# Designing a nanobody against mitotic-spindle organizing protein 1

The target is mitotic-spindle organizing protein 1 from Plasmodiidae.

Target sequence: MAEKEAKKEAIEIIYEISNILNVNLDKETIVILIQLCEYGVSPKVLSHIIIQLKKEKQKFLQNLSNNMGNLKQGNT

Starting nanobody, numbered sequentially along the chain: QLQLVESGGGLVQAGGSLRLSCTASGSSVLAGWFRQGPGKEREFVAYIFSSGDSTYYADSVKGRFTISRDNAKNTLYLQMNSLKSEDTAVYYCAAIFYLYGYTMVWGKGTRVTVSS

Co-folded model of the target and the binder:
């Protein structure tokens, strides 16, 4: 109970810091980063993970756009 | 279903080598190895990104362990050389998938025992 509330508070604090720093991490990502931190992933590695997760999200969204374009390309 | 299956664990003498494998049921954004020794907390061992360009290691394994991946096979590898007794642990693979948002999935683990 108390441990669960402490993690919830940590997630909310990190979310607010992320927004202040204009990094704009969602809460699901922050949960993953907290787990990695708990298991000893260094801040340097965590920052690289954040950058790469954003790149992979962009690739996923671009693949969705390309798939929508392929459906339209059947018309073009 | 997102699943990770580890293999390659076993008993090995100190100074020896083992290669762990982890096969995923789908593509992952990034994948890594963690381990938990007897009576210890789970700890980070190594990470590799889907591109294979970036690898990161815990200080305790740098120079001895090598992480790699084969994206065509959805398989992650950990080559462990110069094994020490303190490397005795259950080794877990973990991967982050982007599907409905980011999801982290853990394998069931494979046991590595290093004897003197």
């Amino acid at each position: 109970m108390a441990e669960k509330e402490a993690k919830k508070e940590a997630i909310e604090i990190i979310y607010e810091i992320s927004n202040i720093l204009n990094v704009n991490l969602d809460k699901e990502t922050i949960v993953i980063l907290i787990q990695l931190c708990e298991y000893g992933v260094s801040p340097k590695v965590l920052s690289h993970i954040i950058i790469q997760l954003k790149k992979e999200k962009q690739k996923f969204l671009q693949n969705l756009s390309n798939n929508m374009g392929n459906l339209k390309q059947g018309n073009t | 279903q997102l699943q990770l299956v580890e293999s390659g664990g076993g008993l090995v003498q100190a100074g020896g080598s083992l290669r762990l494998s982890c096969t995923a049921s789908g593509s992952s954004v990034l994948a890594g190895w963690f381990r938990q020794g007897p009576g210890k907390e789970r700890e980070f061992v190594a990470y590799i990104f889907s591109s294979g360009d970036s690898t990161y290691y815990a200080d305790s394994v740098k120079g001895r362990f090598t992480i790699s991946r084969d994206n065509a096979k959805n398989t992650l590898y950990l080559q462990m050389n110069s094994l020490k007794s303190e490397d005795t642990a259950v080794y877990y693979c973990a991967a982050i998938f982007y599907l409905y948002g980011y999801t982290m999935v853990w394998g069931k683990g494979t046991r590595v025992t290093v004897s003197s």

All structures and outcomes here are a model's predictions, plausible but untested by experiment.

## Around target L53 and E56

Design 1 makes L30->V + S50->R in the starting binder, our first reference. Binder L30 rests against target L53, and binder S50 hydrogen-bonds to target E56. The prediction for this pair is tighter binding than the reference. V30 keeps no stable contact, while R50 forms a salt bridge with E56. The charge pairing is a likely contributor, although this design cannot separate the two changes. Both carry forward into the new reference.

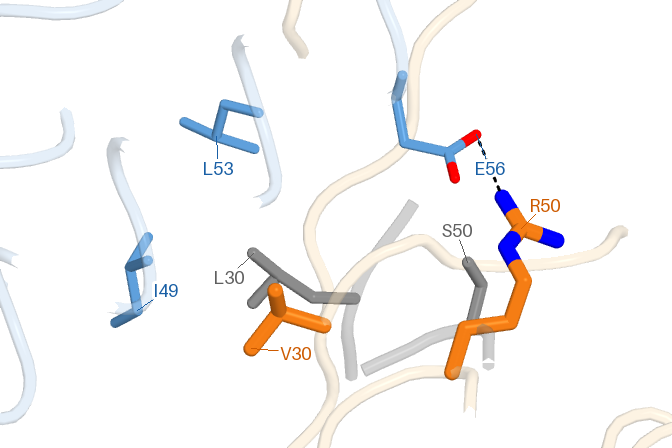
L30->V + S50->R, with old side chains in gray, new ones in orange, and target I49, L53 and E56 in blue. Throughout, dashed lines are the polar contacts of just the one model drawn; some don't hold up in repeat predictions, and the text doesn't count them.

Design 2 makes Y102->F. Binder Y102 lies against target L53 and hydrogen-bonds to the backbone of target L53 and K57. The change yields a binder predicted to grip more firmly than the reference. F102 gives up the hydrogen bonds and nestles against both residues. A partly buried hydroxyl may cost more in lost hydration than its bonds repay. This design becomes the reference.

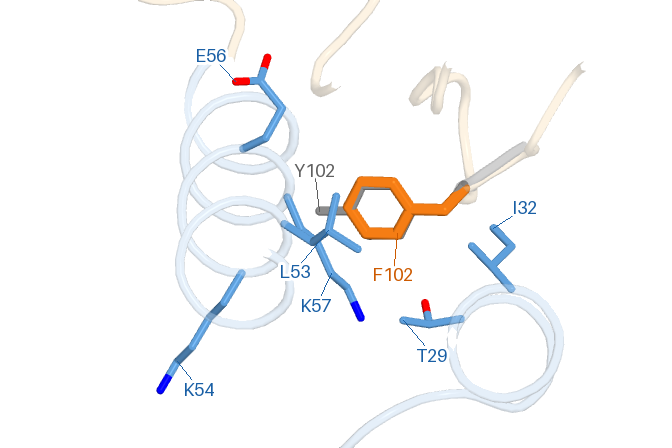
Y102->F beside target I32, L53, E56 and K57.

Design 3 makes V30->I + F102->Y. Binder V30 only grazes target L53, and F102 contacts target L53 and K57. Carrying both changes, the binder is predicted to be impaired relative to the reference. I30 reaches target I49, Q52 and L53, and Y102 regains its backbone hydrogen bonds, so added contacts need not mean a better design. Given design 2, the returning hydroxyl is a likely cost.

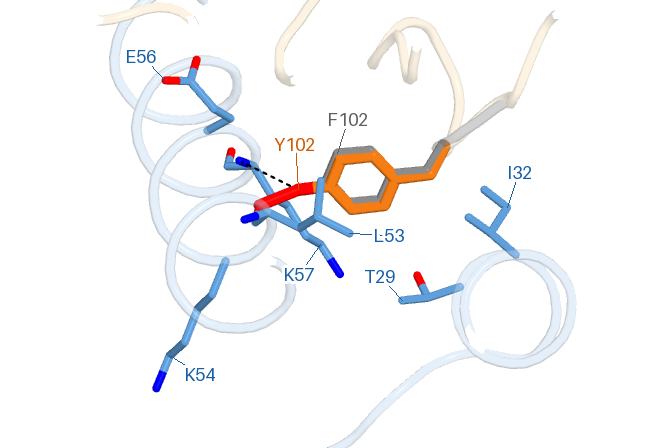
F102->Y beside target I32, L53 and K57.

## Along the target helix from V45 to E56

Design 4 makes R50->G + Y56->S. Binder R50 pairs with target E56, while binder Y56 covers target V45 and H48 and hydrogen-bonds to the histidine. The prediction here is looser binding than the reference. G50 holds no lasting contact, S56 only brushes V45, and binder W106 loses its hold on target Q35. Either truncation could be responsible, since one removes a charge pair and the other an aromatic surface.

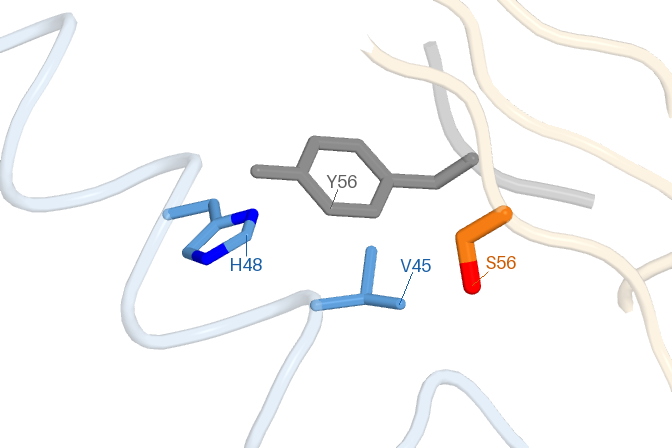
Y56->S beside target V45 and H48.

Design 5 makes R50->W, replacing the binder's salt-bridge partner for target E56. This yields a binder expected to grip less firmly than the reference. W50 leans against target Q52 and E56, binder Y47 trades target L36 for V45, and W106 again leaves target Q35. A neutral ring seems a poor substitute for a positive charge beside the glutamate.

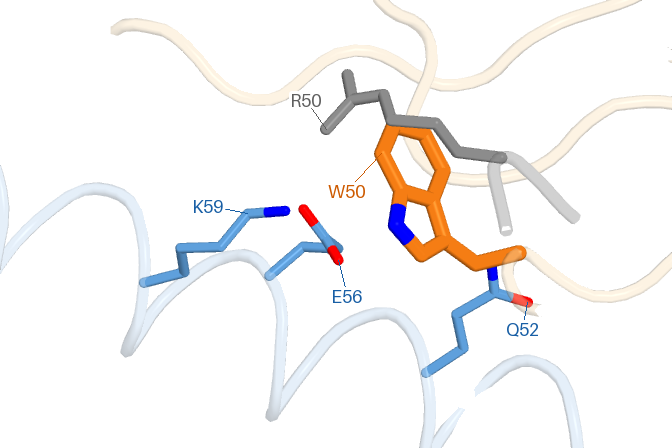
R50->W beside target Q52, E56 and K59.

Design 6 makes R50->N at the same salt bridge. With asparagine, the binder is impaired in modelled binding relative to the reference. N50 scarcely reaches target E56. Polarity alone appears insufficient, probably because asparagine has neither the length nor the charge of arginine.

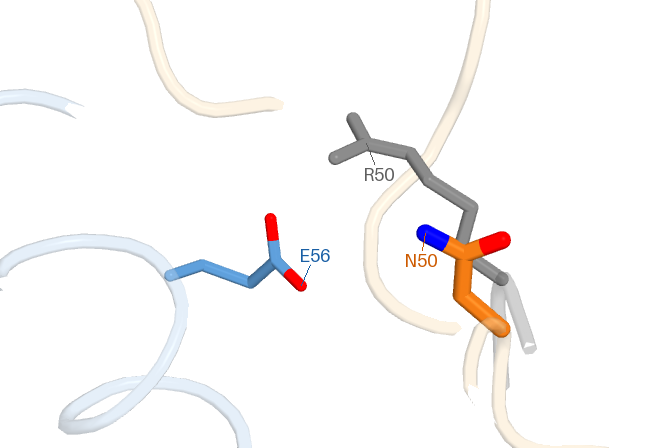
R50->N beside target E56.

Design 7 makes Y56->F + I96->L. Binder Y56 contacts target V45 and hydrogen-bonds to H48, and binder I96 touches target I32. The pair is predicted to bind more loosely than the reference. F56 stays against V45 and H48 without the hydrogen bond, L96 still meets I32, and binder F102 slips away from target K57. The cost could lie in the missing hydroxyl, the different branching of leucine, or both.

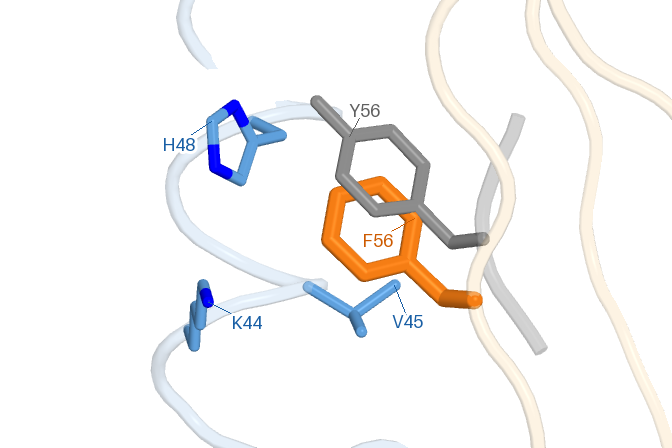
Y56->F beside target K44, V45 and H48.

Design 8 makes F49->L + F102->Y. Binder F49 spans target H48, I49 and Q52, and F102 sits against target L53 and K57. The result is a binder computed to grip less firmly than the reference. L49 retains only Q52, and Y102 bonds to the target backbone again. Tyrosine at 102 is already disfavored, so the effect of the leucine remains unclear.

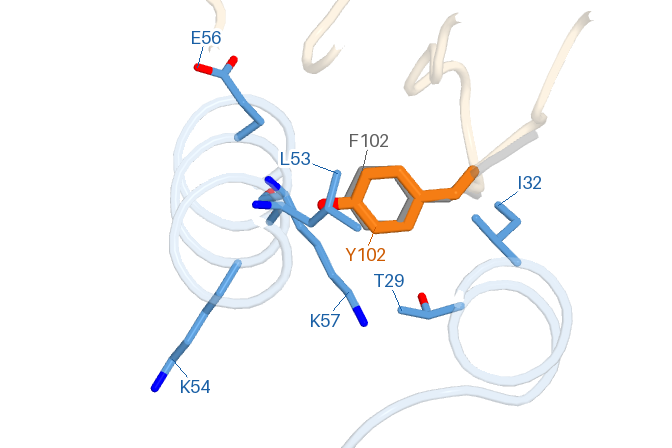
F102->Y with target T29, I32, L53 and K57 nearby.

## Target K57, F60 and the neighboring hydrophobic surface

Design 9 makes Y98->R + Y100->Q. Both binder tyrosines touch target F60, and Y98 also meets target K57. Carrying these changes, the binder is about level with the reference in predicted binding. R98 stays against F60, while Q100 has no consistent partner. Arginine's long side chain may stand in for the ring, and the contact at 100 seems dispensable. The reference stays as it is.

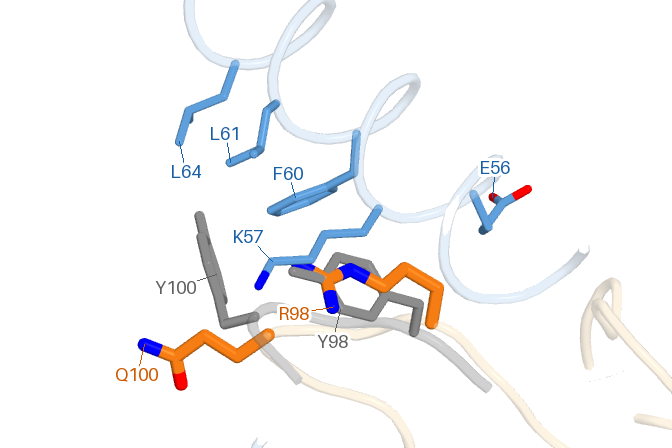
Y98->R + Y100->Q beside target K57, F60, L61 and L64.

Design 10 makes R50->S + F102->Y, changing the binder residues that pair with target E56 and rest on target L53 and K57. Binding is expected to be looser than in the reference. S50 merely skims target Q52, and Y102 contacts L53 and bonds to its backbone. Both changes restore starting residues, and the earlier designs suggest that each may contribute to the loss.

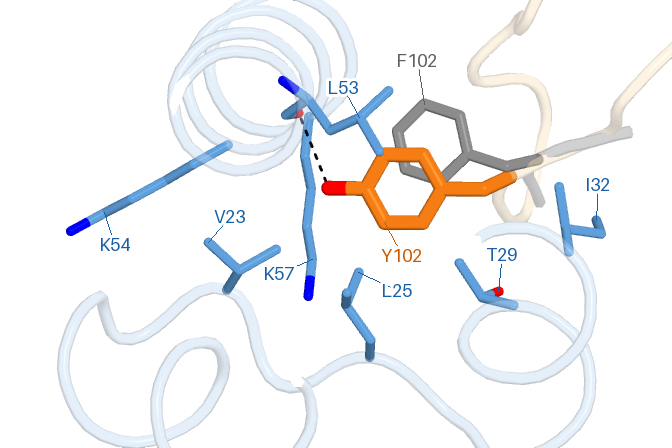
F102->Y among target L25, T29, I32, L53 and K57.

Design 11 makes Y47->W, where binder Y47 lies against target L36 and I49. It yields a binder predicted to grip about as firmly as the reference. W47 keeps both partners and adds target V45. This hydrophobic patch apparently has room for a larger ring without rewarding it, and the change is not kept.

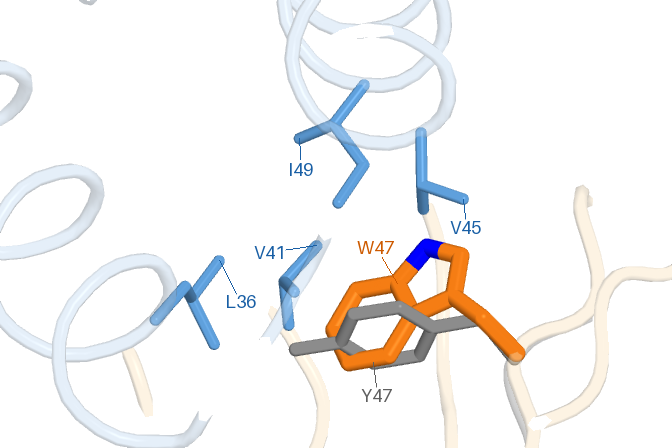
Y47->W beside target L36, V41, V45 and I49.

Design 12 makes Y100->W at a binder position that touches target F60. With tryptophan there, computed binding is essentially unchanged from the reference, which is retained. W100 finds no stable contact. Together with design 9, this suggests that position 100 contributes little.

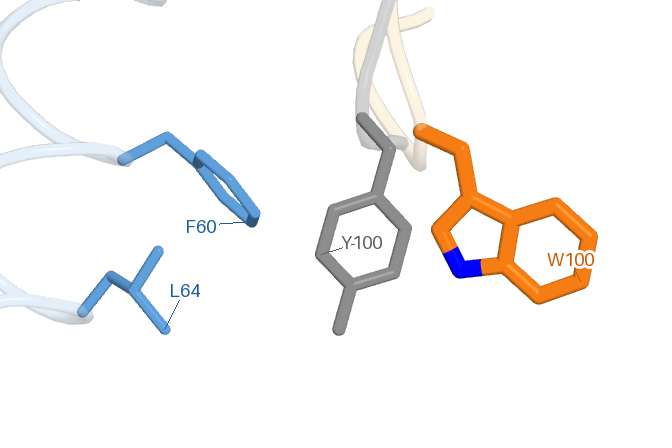
Y100->W near target F60 and L64.

Design 13 makes F102->N + M104->F. Binder F102 contacts target L53 and K57, and binder M104 lies across target I32 and L36. The prediction is far looser binding than the reference. The model cannot place this binder with confidence, so its contacts are unknown. Asparagine may remove needed hydrophobic surface, and a rigid ring may not fit where flexible methionine does.

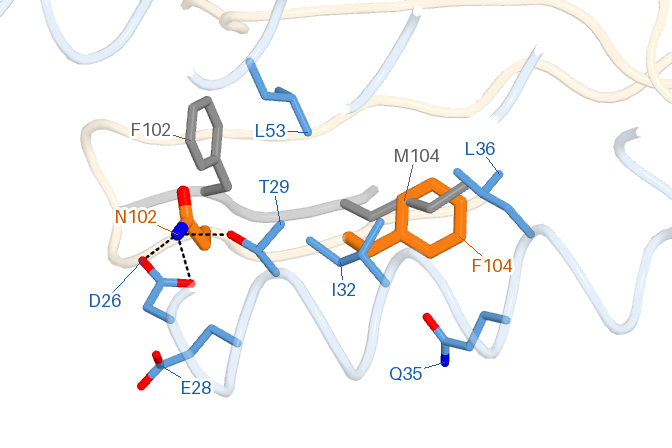
F102->N + M104->F with target I32, Q35, L36 and L53.

Design 14 makes R50->F + Y98->G. Binder R50 bridges to target E56, and Y98 rests on target K57 and F60. Together they yield a binder expected to grip far less firmly than the reference. No reliable bound arrangement emerges. Losing a charge pair and a large side chain at once may be too much, and glycine may also loosen the binder's loop.

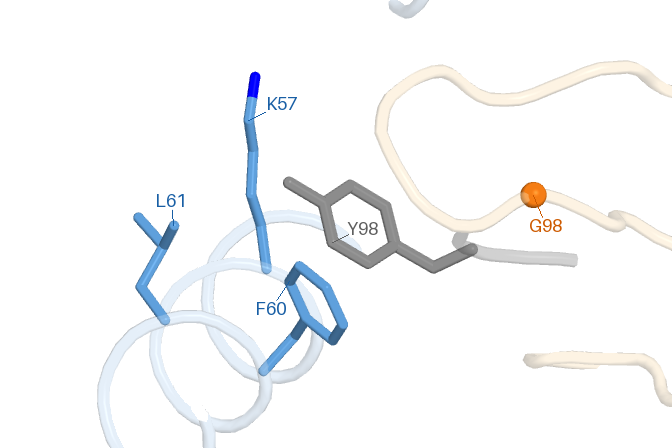
Y98->G with target K57, F60 and L61.

Design 15 makes Y47->R + F102->N. Binder Y47 meets target L36 and I49, and F102 meets target L53 and K57. Carrying this pair, the binder is predicted to be severely impaired relative to the reference. Its position on the target is too uncertain to assign contacts. Both changes put polar groups where rings faced hydrophobic residues, a likely mismatch. Suspicion falls on N102, shared with design 13, but it is never tested alone.

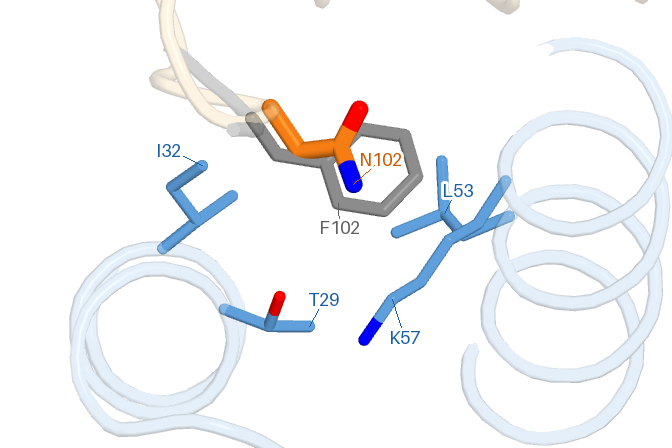
F102->N, overlaid on the reference pose, with target T29, I32, L53 and K57.

Design 16 makes Y98->E, replacing the binder ring that lies against target K57 and F60. The model predicts looser binding than the reference. E98 forms no lasting contact despite the nearby lysine, and binder F102 and W106 lose target K57 and Q35, respectively. Since arginine is tolerated in design 9, this position may need a side chain large enough to cover F60, aromatic or not.

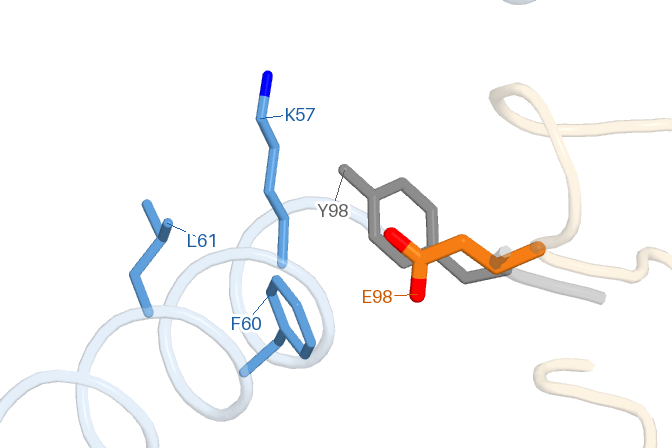
Y98->E near target K57, F60 and L61.

## The binder loops facing target H48 to F60

Design 17 makes F49->D + R50->W in the reference, which is still design 2. Binder F49 contacts target H48, I49 and Q52, and R50 pairs with target E56. The changes yield a binder predicted to grip more firmly than the reference. D49 touches only Q52, W50 has no steady partner, and binder V29 and V30 now reach Q52. W106 leaves target Q35, so that contact appears inessential.

Design 5 carries W50 alone and fares worse, which points to D49 as the source of the gain. Aspartate may suit the polar surroundings of H48 and Q52, but the contacts do not explain the result well. Both changes enter the new reference.

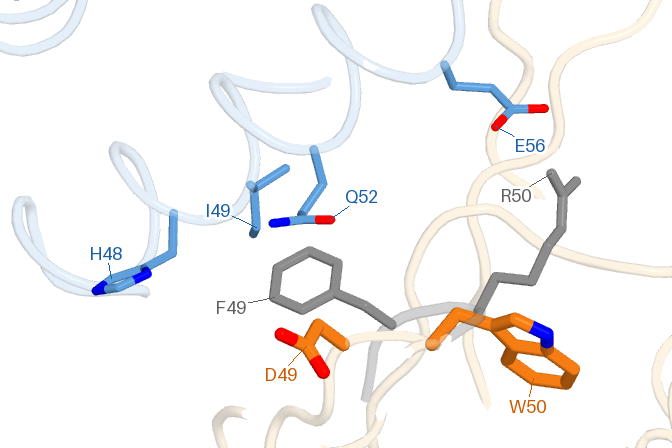
F49->D + R50->W beside target H48, I49, Q52 and E56.

Design 18 makes W50->R, replacing a binder tryptophan that has no stable target contact. Carrying arginine, the binder is improved in predicted binding over the reference. The salt bridge to target E56 returns. Binder D49 and Y47 now contact target H48, and Y47 takes over the hydrogen bond to it from binder Y56. The restored charge pair is the likely cause, showing how a favorable pair of changes can conceal an unfavorable member. This design becomes the reference.

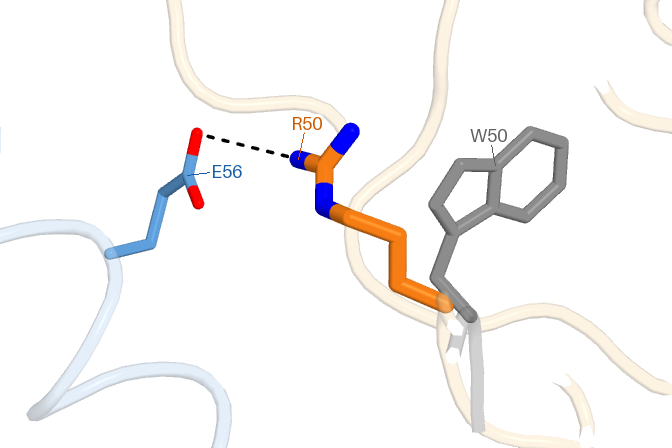
W50->R beside target E56.

Design 19 makes L99->P, at a binder loop position with no regular target contact. Binding is predicted to be looser than in the reference. P99 does not engage the target either, so contacts offer no explanation. Proline may constrain the backbone that positions binder Y98 and F102. The change is dropped.

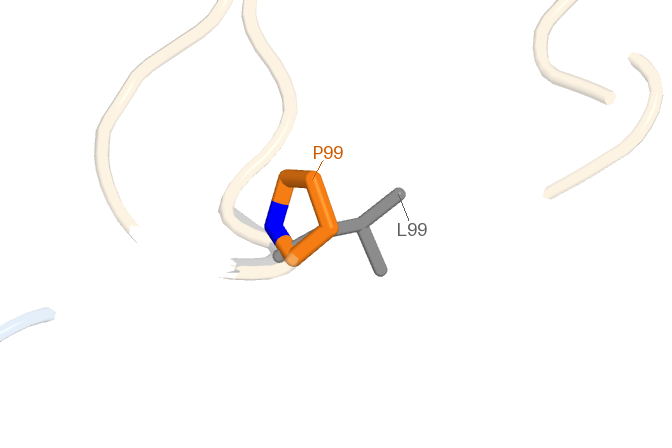
L99->P, with no target residue close enough to be drawn.

## The whole interface

The best design overall is design 18, which differs from the start by L30->V + F49->D + S50->R + Y102->F. Its predicted binding is far better than that of the starting nanobody, and its interface is modelled with moderate confidence.

Final sequence: QLQLVESGGGLVQAGGSLRLSCTASGSSVVAGWFRQGPGKEREFVAYIDRSGDSTYYADSVKGRFTISRDNAKNTLYLQMNSLKSEDTAVYYCAAIFYLYGFTMVWGKGTRVTVSS

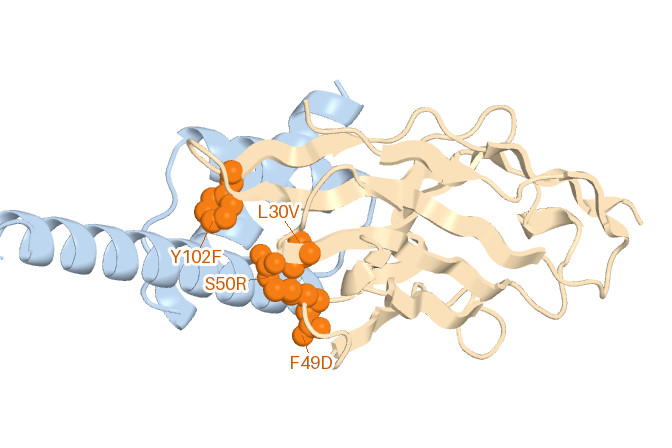
The final complex, with the target in pale blue, the binder in pale orange, and side chains that differ from the start as orange spheres.

The predictions favor a binder that covers the target's hydrophobic helical surface and matches the polar residues beside it. The clearest preferences are arginine at binder position 50 to pair with target E56, phenylalanine over tyrosine at 102 against target L53 and K57, and aspartate over phenylalanine at 49 beside target H48 and Q52. V30 is carried along without separate evidence of benefit.

Around these, the models favor a large side chain at binder 98 against target F60, and accept tyrosine or tryptophan at 47. Binder Y56 against target V45 and H48, and I96 and M104 against target I32, are sensible to keep, though each is changed only in combination. Binder F34, R42, F44 and W106 gather around target Y39, with F44 making a hydrogen bond between the two backbones, but their preferences are untested. Position 100 appears permissive.

The predictions argue against neutral replacements for binder R50, glutamate at 98 and proline at 99. With less certainty about the individual changes, they also warn against glycine at 98, asparagine at 102 and arginine at 47, each of which strips a ring from the interface.